A binder for this site on the DUF1292 domain-containing protein from a Bacillota bacterium had to cope with mixed chemistry. An exposed strand edge offered backbone hydrogen bonds, while the helix beside it displayed hydrophobic side chains among lysines and acidic residues. The problem was to cover the greasy surface while accommodating the charges around it.

Target sequence: MGENKTIKIFDENGVEKEVEVIAYFTLAMNNKDYLIYTENKTDANGNVEVYTSEVAHRDDNTTELLGVDDDNVWAEIKKVMIEIAKDGE

Starting nanobody: QVQLVESGGGLVQAGGSLRLSCTASGYISRLLSMAWYRQAPGKERELVAAILRGNIVMYADSVKGRFTISRDNTKNTVSLQMDSLKPEDTAVYYCNALIRSETTGEDEDFWGQGTQVTVSS

Predicted complex (target, then binder):
């Protein structure tokens, strides 16, 4: 993780939140862009949850975050996160 | 010869809860992650939840807010607490461990035998 970069996103209720970008990349398997981010919140067990979204570039030059429901994509994202977590140690 | 043993599956009514457990045994060199996957009849296996080094957790969108993965470091055990269960959660759930070989540096997946979870409406 290089610089601590944050972005503003909107949750399912339209509420704006600021999140830390962990990674932004294009997957070769489908040529789509993905964002991994965190709210930097720790659960009761001390774990930090990370979130992943597909980045969709719309015709009106806006950007939309979509859910990931392809398991092959999830497997690749897990690999990316494993390498990032390893490097942070 | 890493072995993963799952337990805790069963039949439950929609809205109910189950807790899955998976214990890893054998020689475990460098454990990179533990995870739960599931496979419903006629569907491909899918990631449900993973816990990585650095206490990082990831969940499939379909289980967010309902399932919680946790690890017991004293017993090499990972658990999946499944709340607010739905019929679409019905599947065989597999425990997975990703381990890096100290000698080759290659990562290898190990899988449990699977435990059936059935959610009736």
């Amino acid at each position: 993780m290089g610089e601590n970069k944050t972005i503003k996103i909107f949750d399912e209720n339209g509420v704006e939140k600021e999140v830390e970008v962990i990674a932004y990349f294009t997957l070769a398997m489908n040529n789509k862009d993905y964002l991994i981010y965190t709210e930097n919140k720790t659960d009761a067990n001390g774990n930090v949850e990370v979130y992943t979204s597909e980045v969709a570039h719309r015709d009106d030059n806006t950007t939309e975050l979509l859910g990931v429901d392809d398991d092959n994509v999830w497997a690749e994202i897990k690999k990316v996160m494993i390498e990032i977590a390893k490097d942070g140690e | 010869q890493v072995q993963l043993v799952e337990s805790g599956g069963g039949l439950v009514q929609a809205g109910g809860s189950l807790r899955l457990s998976c214990t890893a045994s054998g020689y475990i060199s460098r454990l990179l992650s533990m995870a739960w996957y599931r496979q419903a009849p006629g569907k491909e296996r899918e990631l449900v939840a993973a816990i990585l080094r650095g206490n990082i957790v990831m969940y499939a969108d379909s289980v967010k807010g309902r399932f919680t993965i946790s690890r017991d470091n004293t017993k090499n055990t990972v658990s999946l607490q499944m709340d607010s269960l739905k019929p679409e959660d019905t599947a065989v759930y597999y425990c997975n461990a990703l381990i890096r070989s100290e000698t080759t540096g290659e990562d290898e997946d190990f899988w449990g035998q699977g435990t059936q979870v059935t959610v009736s409406s």

All structures and binding effects described here were computed rather than measured. Numbering runs sequentially along each chain, without an antibody scheme, and residues belong to the binder unless marked as the target's.

In the starting model, CDR2 lay along the strand edge, where Asn55 and Val57 hydrogen-bonded to the backbone of target Val48, and Val57 also to that of target Val50. Leu32 and Leu52 rested against the helix.

## Step 1: I51T, L98Y, D107W

Adding I51T, L98Y and D107W was predicted to weaken binding. Ile51 had only grazed target Asn47, Leu98 had grazed target Ile82, and Asp107 had sat near the similarly charged target Glu83. The variant could not be placed reliably, leaving the cause unclear, and the starting nanobody remained the working design.

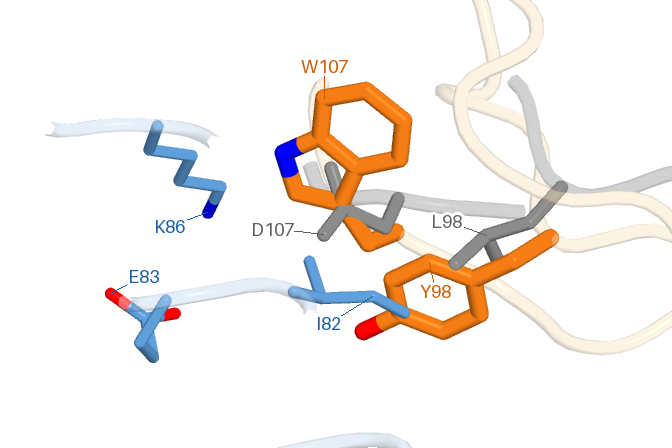
L98Y and D107W near target Ile82, Glu83 and Lys86, with old side chains in gray, new ones in orange and target residues in blue. Only one of the repeated predictions is pictured each time, with dashes for its possible hydrogen bonds; only those that persist from model to model count as bonds in the text.

## Step 2: R53Q, I56F

The CDR2 pair R53Q and I56F was modelled as affinity-enhancing and was carried forward. Ile56 had packed against target Val50, whereas the larger phenylalanine spanned target Val48, Val50, Met81 and Ala85, bridging strand and helix. Position 53 traded a salt bridge with target Glu89 for a hydrogen bond to the backbone of target Ile82. Better hydrophobic coverage was a plausible explanation, although neither substitution was tested alone.

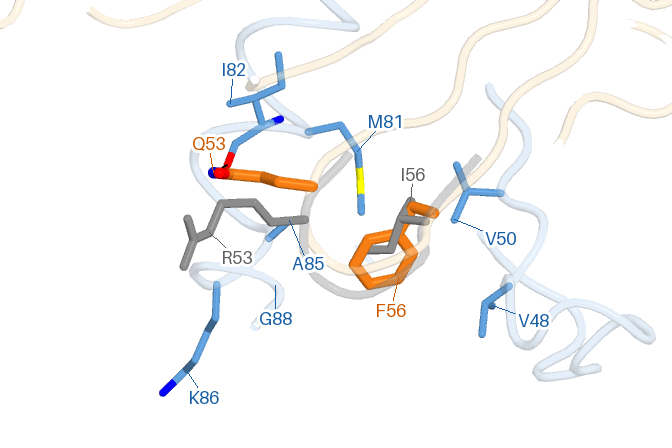
I56F and R53Q with target Val48, Val50, Met81, Ile82 and Ala85.

## Step 3: L32G, N96D, R100K

Introduced together, L32G, N96D and R100K were roughly neutral for predicted binding and were not kept. Asp96 in CDR3 formed a salt bridge with target Lys78, but Leu32's packing on target Ile82 and Arg100's salt bridge with target Glu83 disappeared. The binder also shifted, and gains and losses may have cancelled.

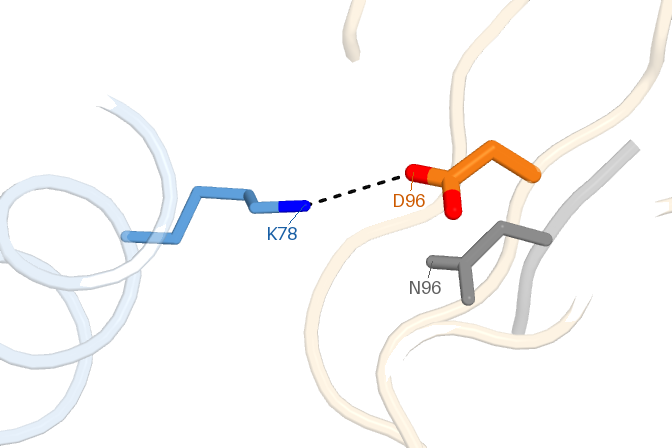
N96D beside target Lys78.

## Step 4: Q53H, F56T, L98T

With Q53H, F56T and L98T, computed affinity fell sharply. His53 hydrogen-bonded to target Glu89 and Thr98 to target Lys78, but Thr56 retained only target Val50 from the patch that phenylalanine had covered. The new polar contacts apparently could not make up for the lost packing.

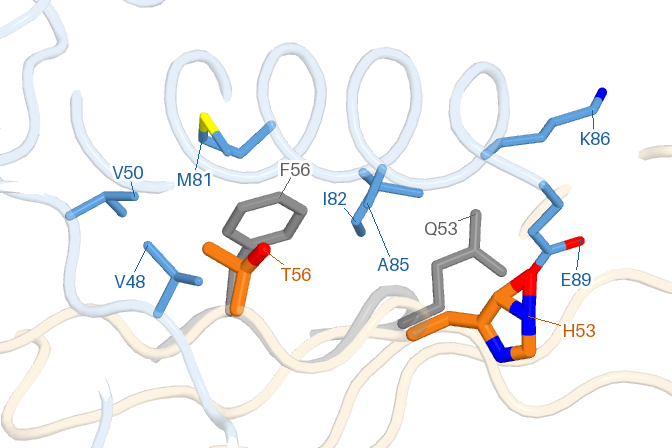
F56T and Q53H with target Val48, Val50, Met81, Ala85 and Glu89.

## Step 5: L32G, E102D

Adding L32G and E102D was expected to make binding weaker. Glycine gave up most of leucine's contact with target Ile82, and Gln53 lost its hydrogen bond to the same residue. Position 102 made no lasting contact in either form, which pointed tentatively to the CDR1 substitution in this combination.

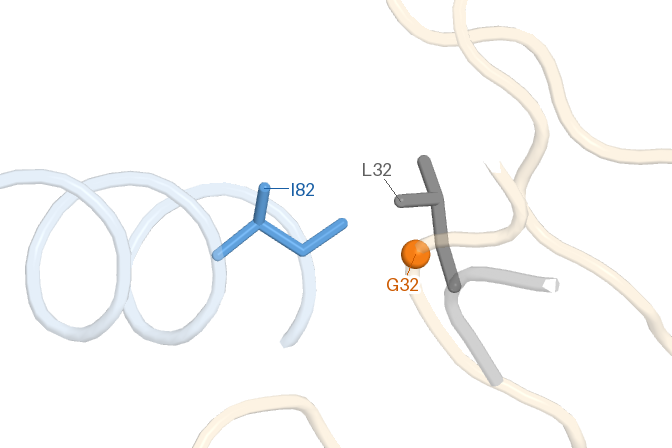
L32G beside target Ile82.

## Step 6: R30D, L32G, R100K

The prediction for R30D, L32G and R100K was affinity-enhancing, and all three entered the working design. In CDR1, Arg30 had only brushed target Glu89, while Asp30 formed a salt bridge with target Lys86. Elsewhere, Val57 and Tyr59 picked up target Asp43.

Gly32 again gave up packing, and Lys100 sat near the positive target Lys86 without arginine's salt bridge to target Glu83. Because those two substitutions had been neutral alongside N96D, Asp30 was the likeliest contributor, though it was not isolated.

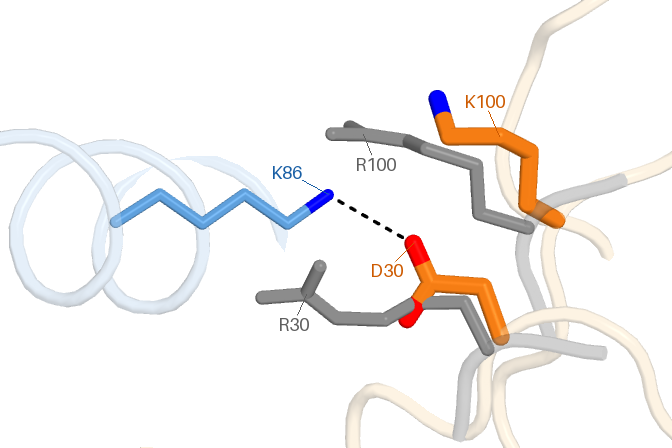
R100K and R30D near target Lys86, with the old binder laid onto the new pose.

## Step 7: V57L

On its own, V57L was a large setback for modelled binding. Leucine preserved the backbone hydrogen bonds but lost valine's packing against target Asp43 and Glu49. The binder moved, breaking salt bridges from Asp30 to target Lys86 and from Arg45 to target Asp71. Compact, strand-favoring valine seemed to fit this spot better.

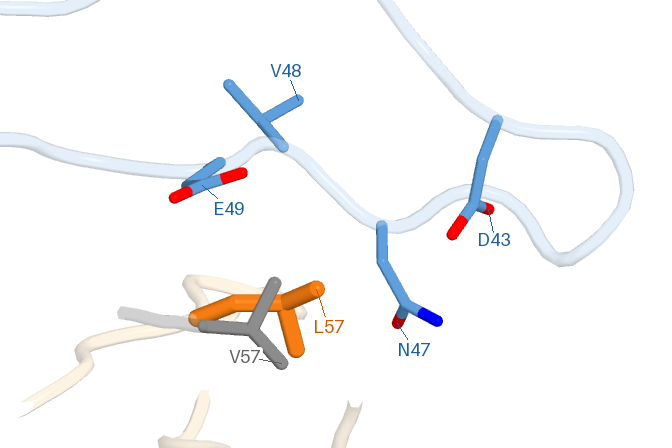
V57L with target Asp43, Asn47, Val48 and Glu49.

## Step 8: K100E

As a result of K100E, predicted affinity dropped steeply. Reversing this CDR3 charge removed a possible repulsion from target Lys86, but glutamate found no stable partner. Asp107 also lost its packing on target Lys79, as did Val57 on target Asp43. The nearest charge alone did not explain the result.

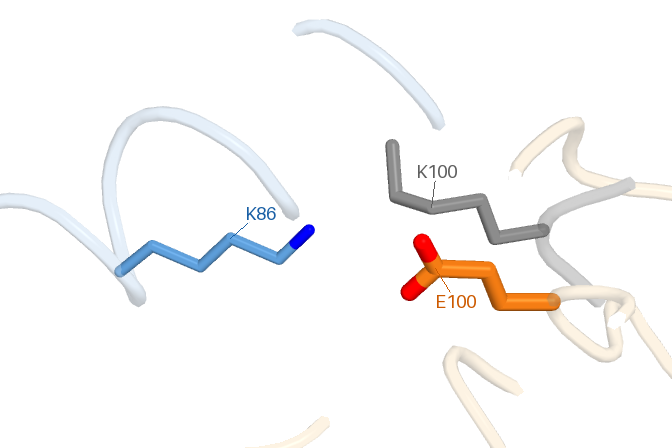
K100E near target Lys86.

## Step 9: G32F, F56S, Y59M

Adding G32F, F56S and Y59M was predicted to make binding much weaker. Phe32 reached target Lys86, but little Ser56 hardly met the hydrophobic patch, and Met59 lacked tyrosine's hydrogen bond to target Asp43. Either CDR2 loss could have mattered.

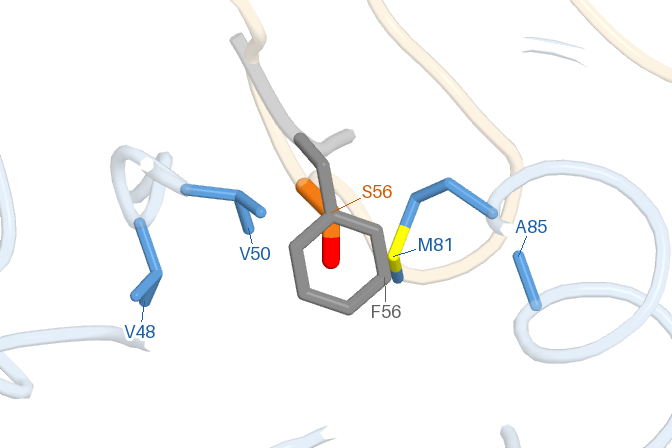
F56S with target Val48, Val50, Met81 and Ala85.

## Step 10: A35G

A35G was computed to be affinity-enhancing and joined the working design. This CDR1 alanine had lightly touched target Lys78, and glycine made no persistent contact. Framework residues gained instead: Tyr37 packed against target Trp74, and Ser70 hydrogen-bonded to target Asn45. Removing the methyl group may have let the surrounding surface settle closer.

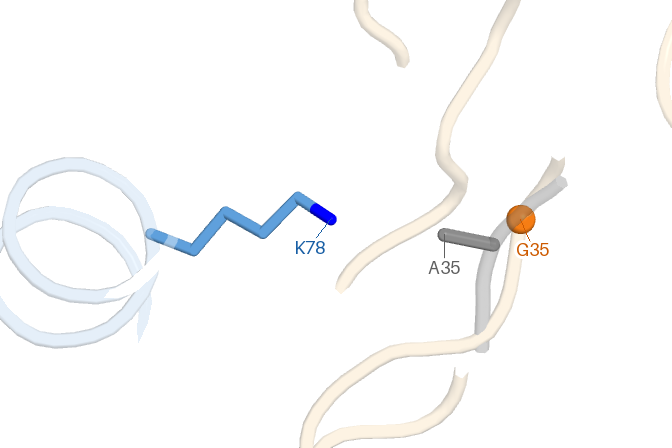
A35G beside target Lys78.

## Step 11: S33T, Q53S, G54F

Together, S33T, Q53S and G54F were a major setback for predicted binding. Thr33 pressed on target Lys78 and Phe54 on target Glu89, while position 53 stayed peripheral. Meanwhile, Leu52 lost target Lys78 and Phe56 lost target Ala85, suggesting that added bulk displaced established contacts.

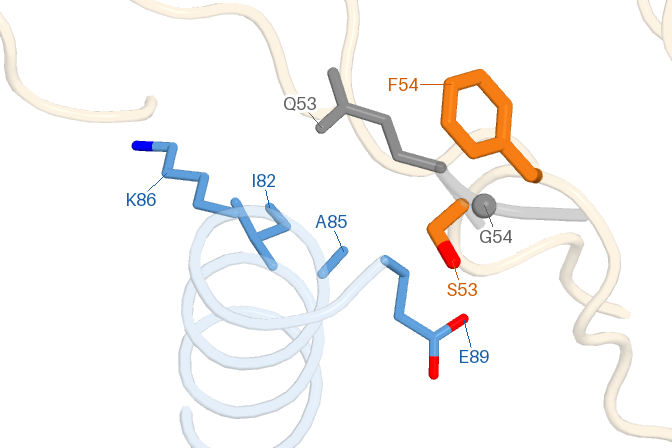
G54F and Q53S with target Ile82, Ala85, Lys86 and Glu89.

## Step 12: D30E

After D30E, modelled affinity held about level. Glutamate maintained the salt bridge with target Lys86, so charge appeared to matter more than length here. The working design kept aspartate.

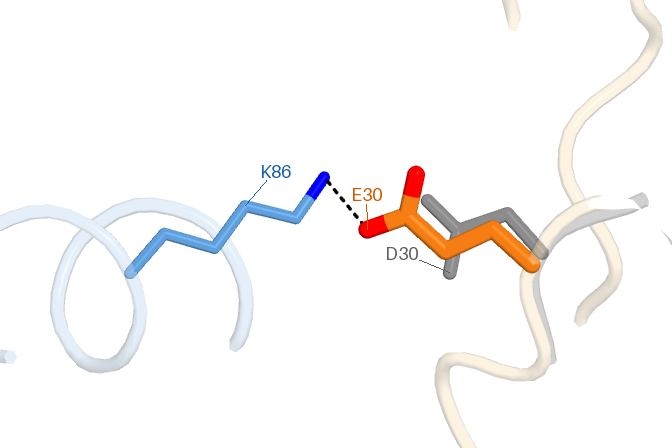
D30E beside target Lys86.

## Step 13: L52G, V57T, D107E

Adding L52G, V57T and D107E was expected to weaken binding greatly. Leu52 had covered target Lys78, Met81 and Ile82, Val57 had lined the strand edge, and Asp107 had contacted target Lys79. Deleting the leucine side chain was a plausible cost, but no dependable complex emerged to show what happened.

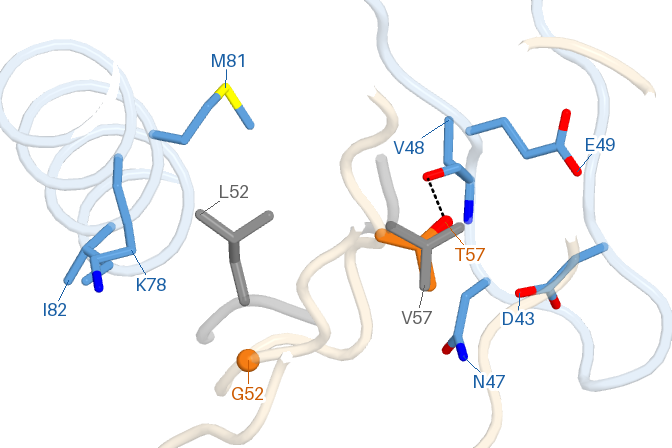
V57T and L52G with target Asp43, Asn47, Glu49, Lys78, Met81 and Ile82.

## Step 14: V57N

V57N came out as affinity-reducing in the predictions. Asparagine kept the backbone pairing and added hydrogen bonds to target Asp43 and Asn47. However, valine's packing on target Glu49 vanished, along with Tyr59's bond to target Asp43 and Asp30's salt bridge. An amide must shed water to enter an interface, and its new bonds may not have repaid those combined costs.

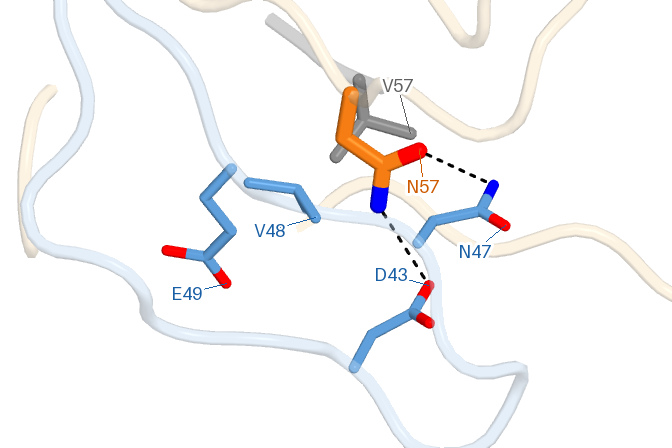
V57N with target Asp43, Asn47, Val48 and Glu49.

## Step 15: F56I, V57T, M58N

Introduced into CDR2, F56I, V57T and M58N were a severe setback for computed binding. They removed the aromatic ring and made its next two neighbors polar, including Met58, which had packed against target Val50 and Trp74. Lost hydrophobic surface was a reasonable suspect, though the variant's placement was too uncertain to interpret.

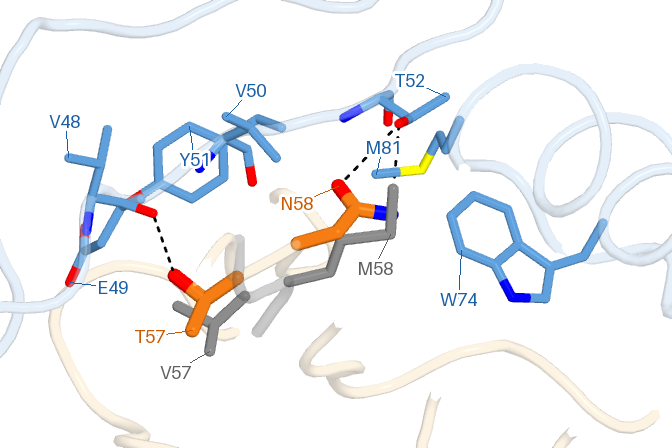
V57T and M58N with target Val48, Glu49, Val50, Trp74 and Met81.

## Step 16: S33T

With S33T alone, predicted affinity decreased sharply. The CDR1 serine had skimmed target Lys78 and Ile82, whereas threonine packed against the lysine. As in step 11, Leu52 lost that lysine and Phe56 lost target Ala85. One extra methyl group apparently disturbed the fit, despite a new salt bridge from Asp109 to target Lys78.

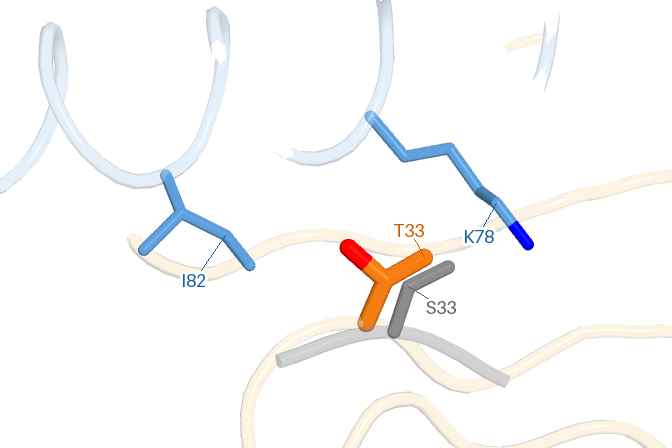
S33T beside target Lys78 and Ile82.

## Step 17: Y59M

Adding Y59M made modelled binding much weaker. Tyrosine had hydrogen-bonded to target Asp43 and lain against both it and target Glu49, while methionine only grazed the latter. Val57 lost its packing on both too, suggesting that the rigid ring and its hydroxyl helped seat this stretch of CDR2.

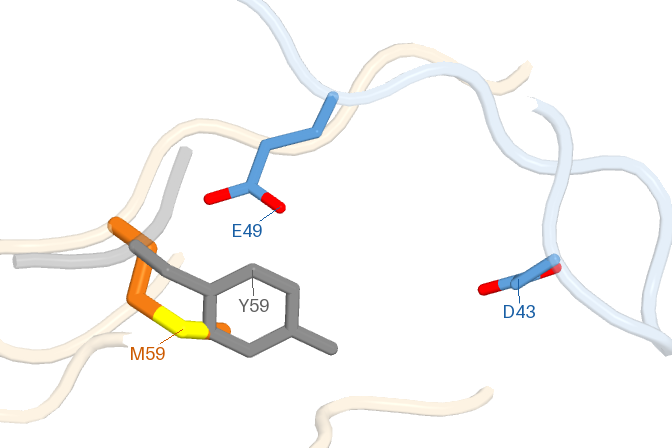
Y59M with target Asp43 and Glu49.

## Step 18: G54A

G54A was predicted to be affinity-reducing. Alanine added only a glancing contact with target Glu89, while Val57 lost target Asp43 and Ser70 lost target Asn45. The local contacts explained little, though CDR2 may have benefited from glycine's backbone freedom.

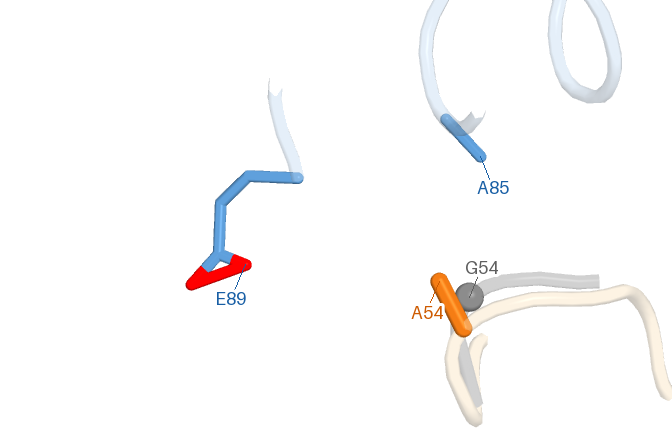
G54A near target Ala85 and Glu89.

## Step 19: N55I, Y59D

In combination, N55I and Y59D were a large setback for expected binding. Asn55 had paired with the backbone of target Val48, and Tyr59 had faced target Asp43 and Glu49. Another acid there could have been repelled, but without a reliable model of the complex this remained a conjecture.

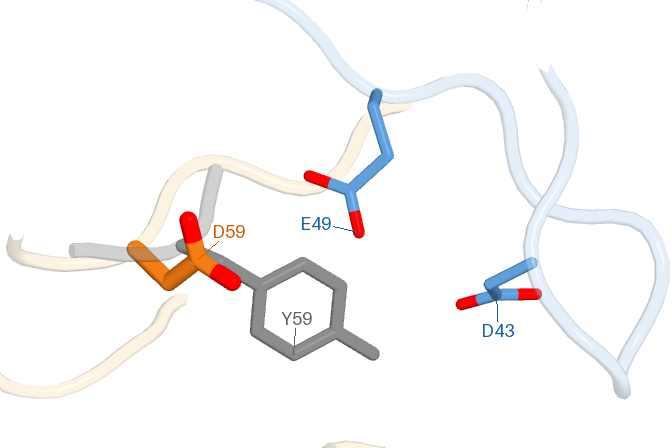
Y59D with target Asp43 and Glu49.

## The resulting design

The best design came from step 10 and carried R30D, L32G, A35G, R53Q, I56F and R100K. Its predicted binding was far better than the starting nanobody's, and its interface was modelled with confidence.

Final sequence: QVQLVESGGGLVQAGGSLRLSCTASGYISDLGSMGWYRQAPGKERELVAAILQGNFVMYADSVKGRFTISRDNTKNTVSLQMDSLKPEDTAVYYCNALIKSETTGEDEDFWGQGTQVTVSS

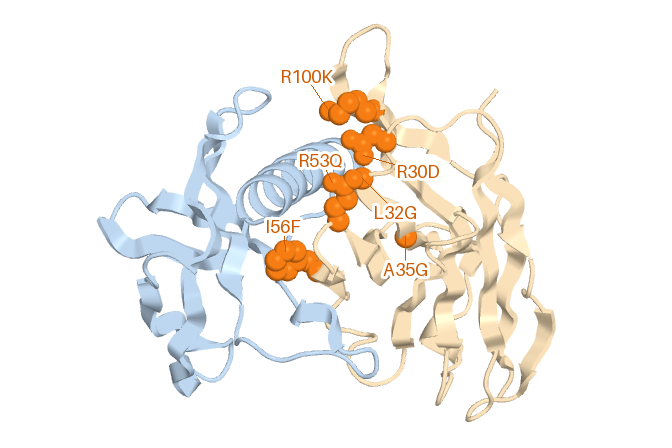
The whole final complex, with the target in pale blue, the binder in pale orange and side chains that differ from the start as orange spheres.

## What this target wanted

The predictions favored a CDR2 paired through its backbone with target Val48 and Val50. Along it, they preferred a large hydrophobic ring at 56, compact valine at 57 and tyrosine at 59, facing target Asp43 and Glu49. Leu52 and Met58 supplied further nonpolar packing, although neither was varied alone.

Around that core, the favored design offered target Lys86 an acid at 30, where either length served, and kept lysine rather than glutamate at 100. Framework residues also took part, with Tyr37 and Leu47 against target Trp74, Arg45 paired with target Asp71, and Lys64 with target Glu49.

Small residues were preferred near the helix: serine at 33 and glycine at 35 and 54. The predictions argued against adding bulk there, removing the rings at 56 and 59, or making 57 longer or more polar, even when a substitution brought new hydrogen bonds.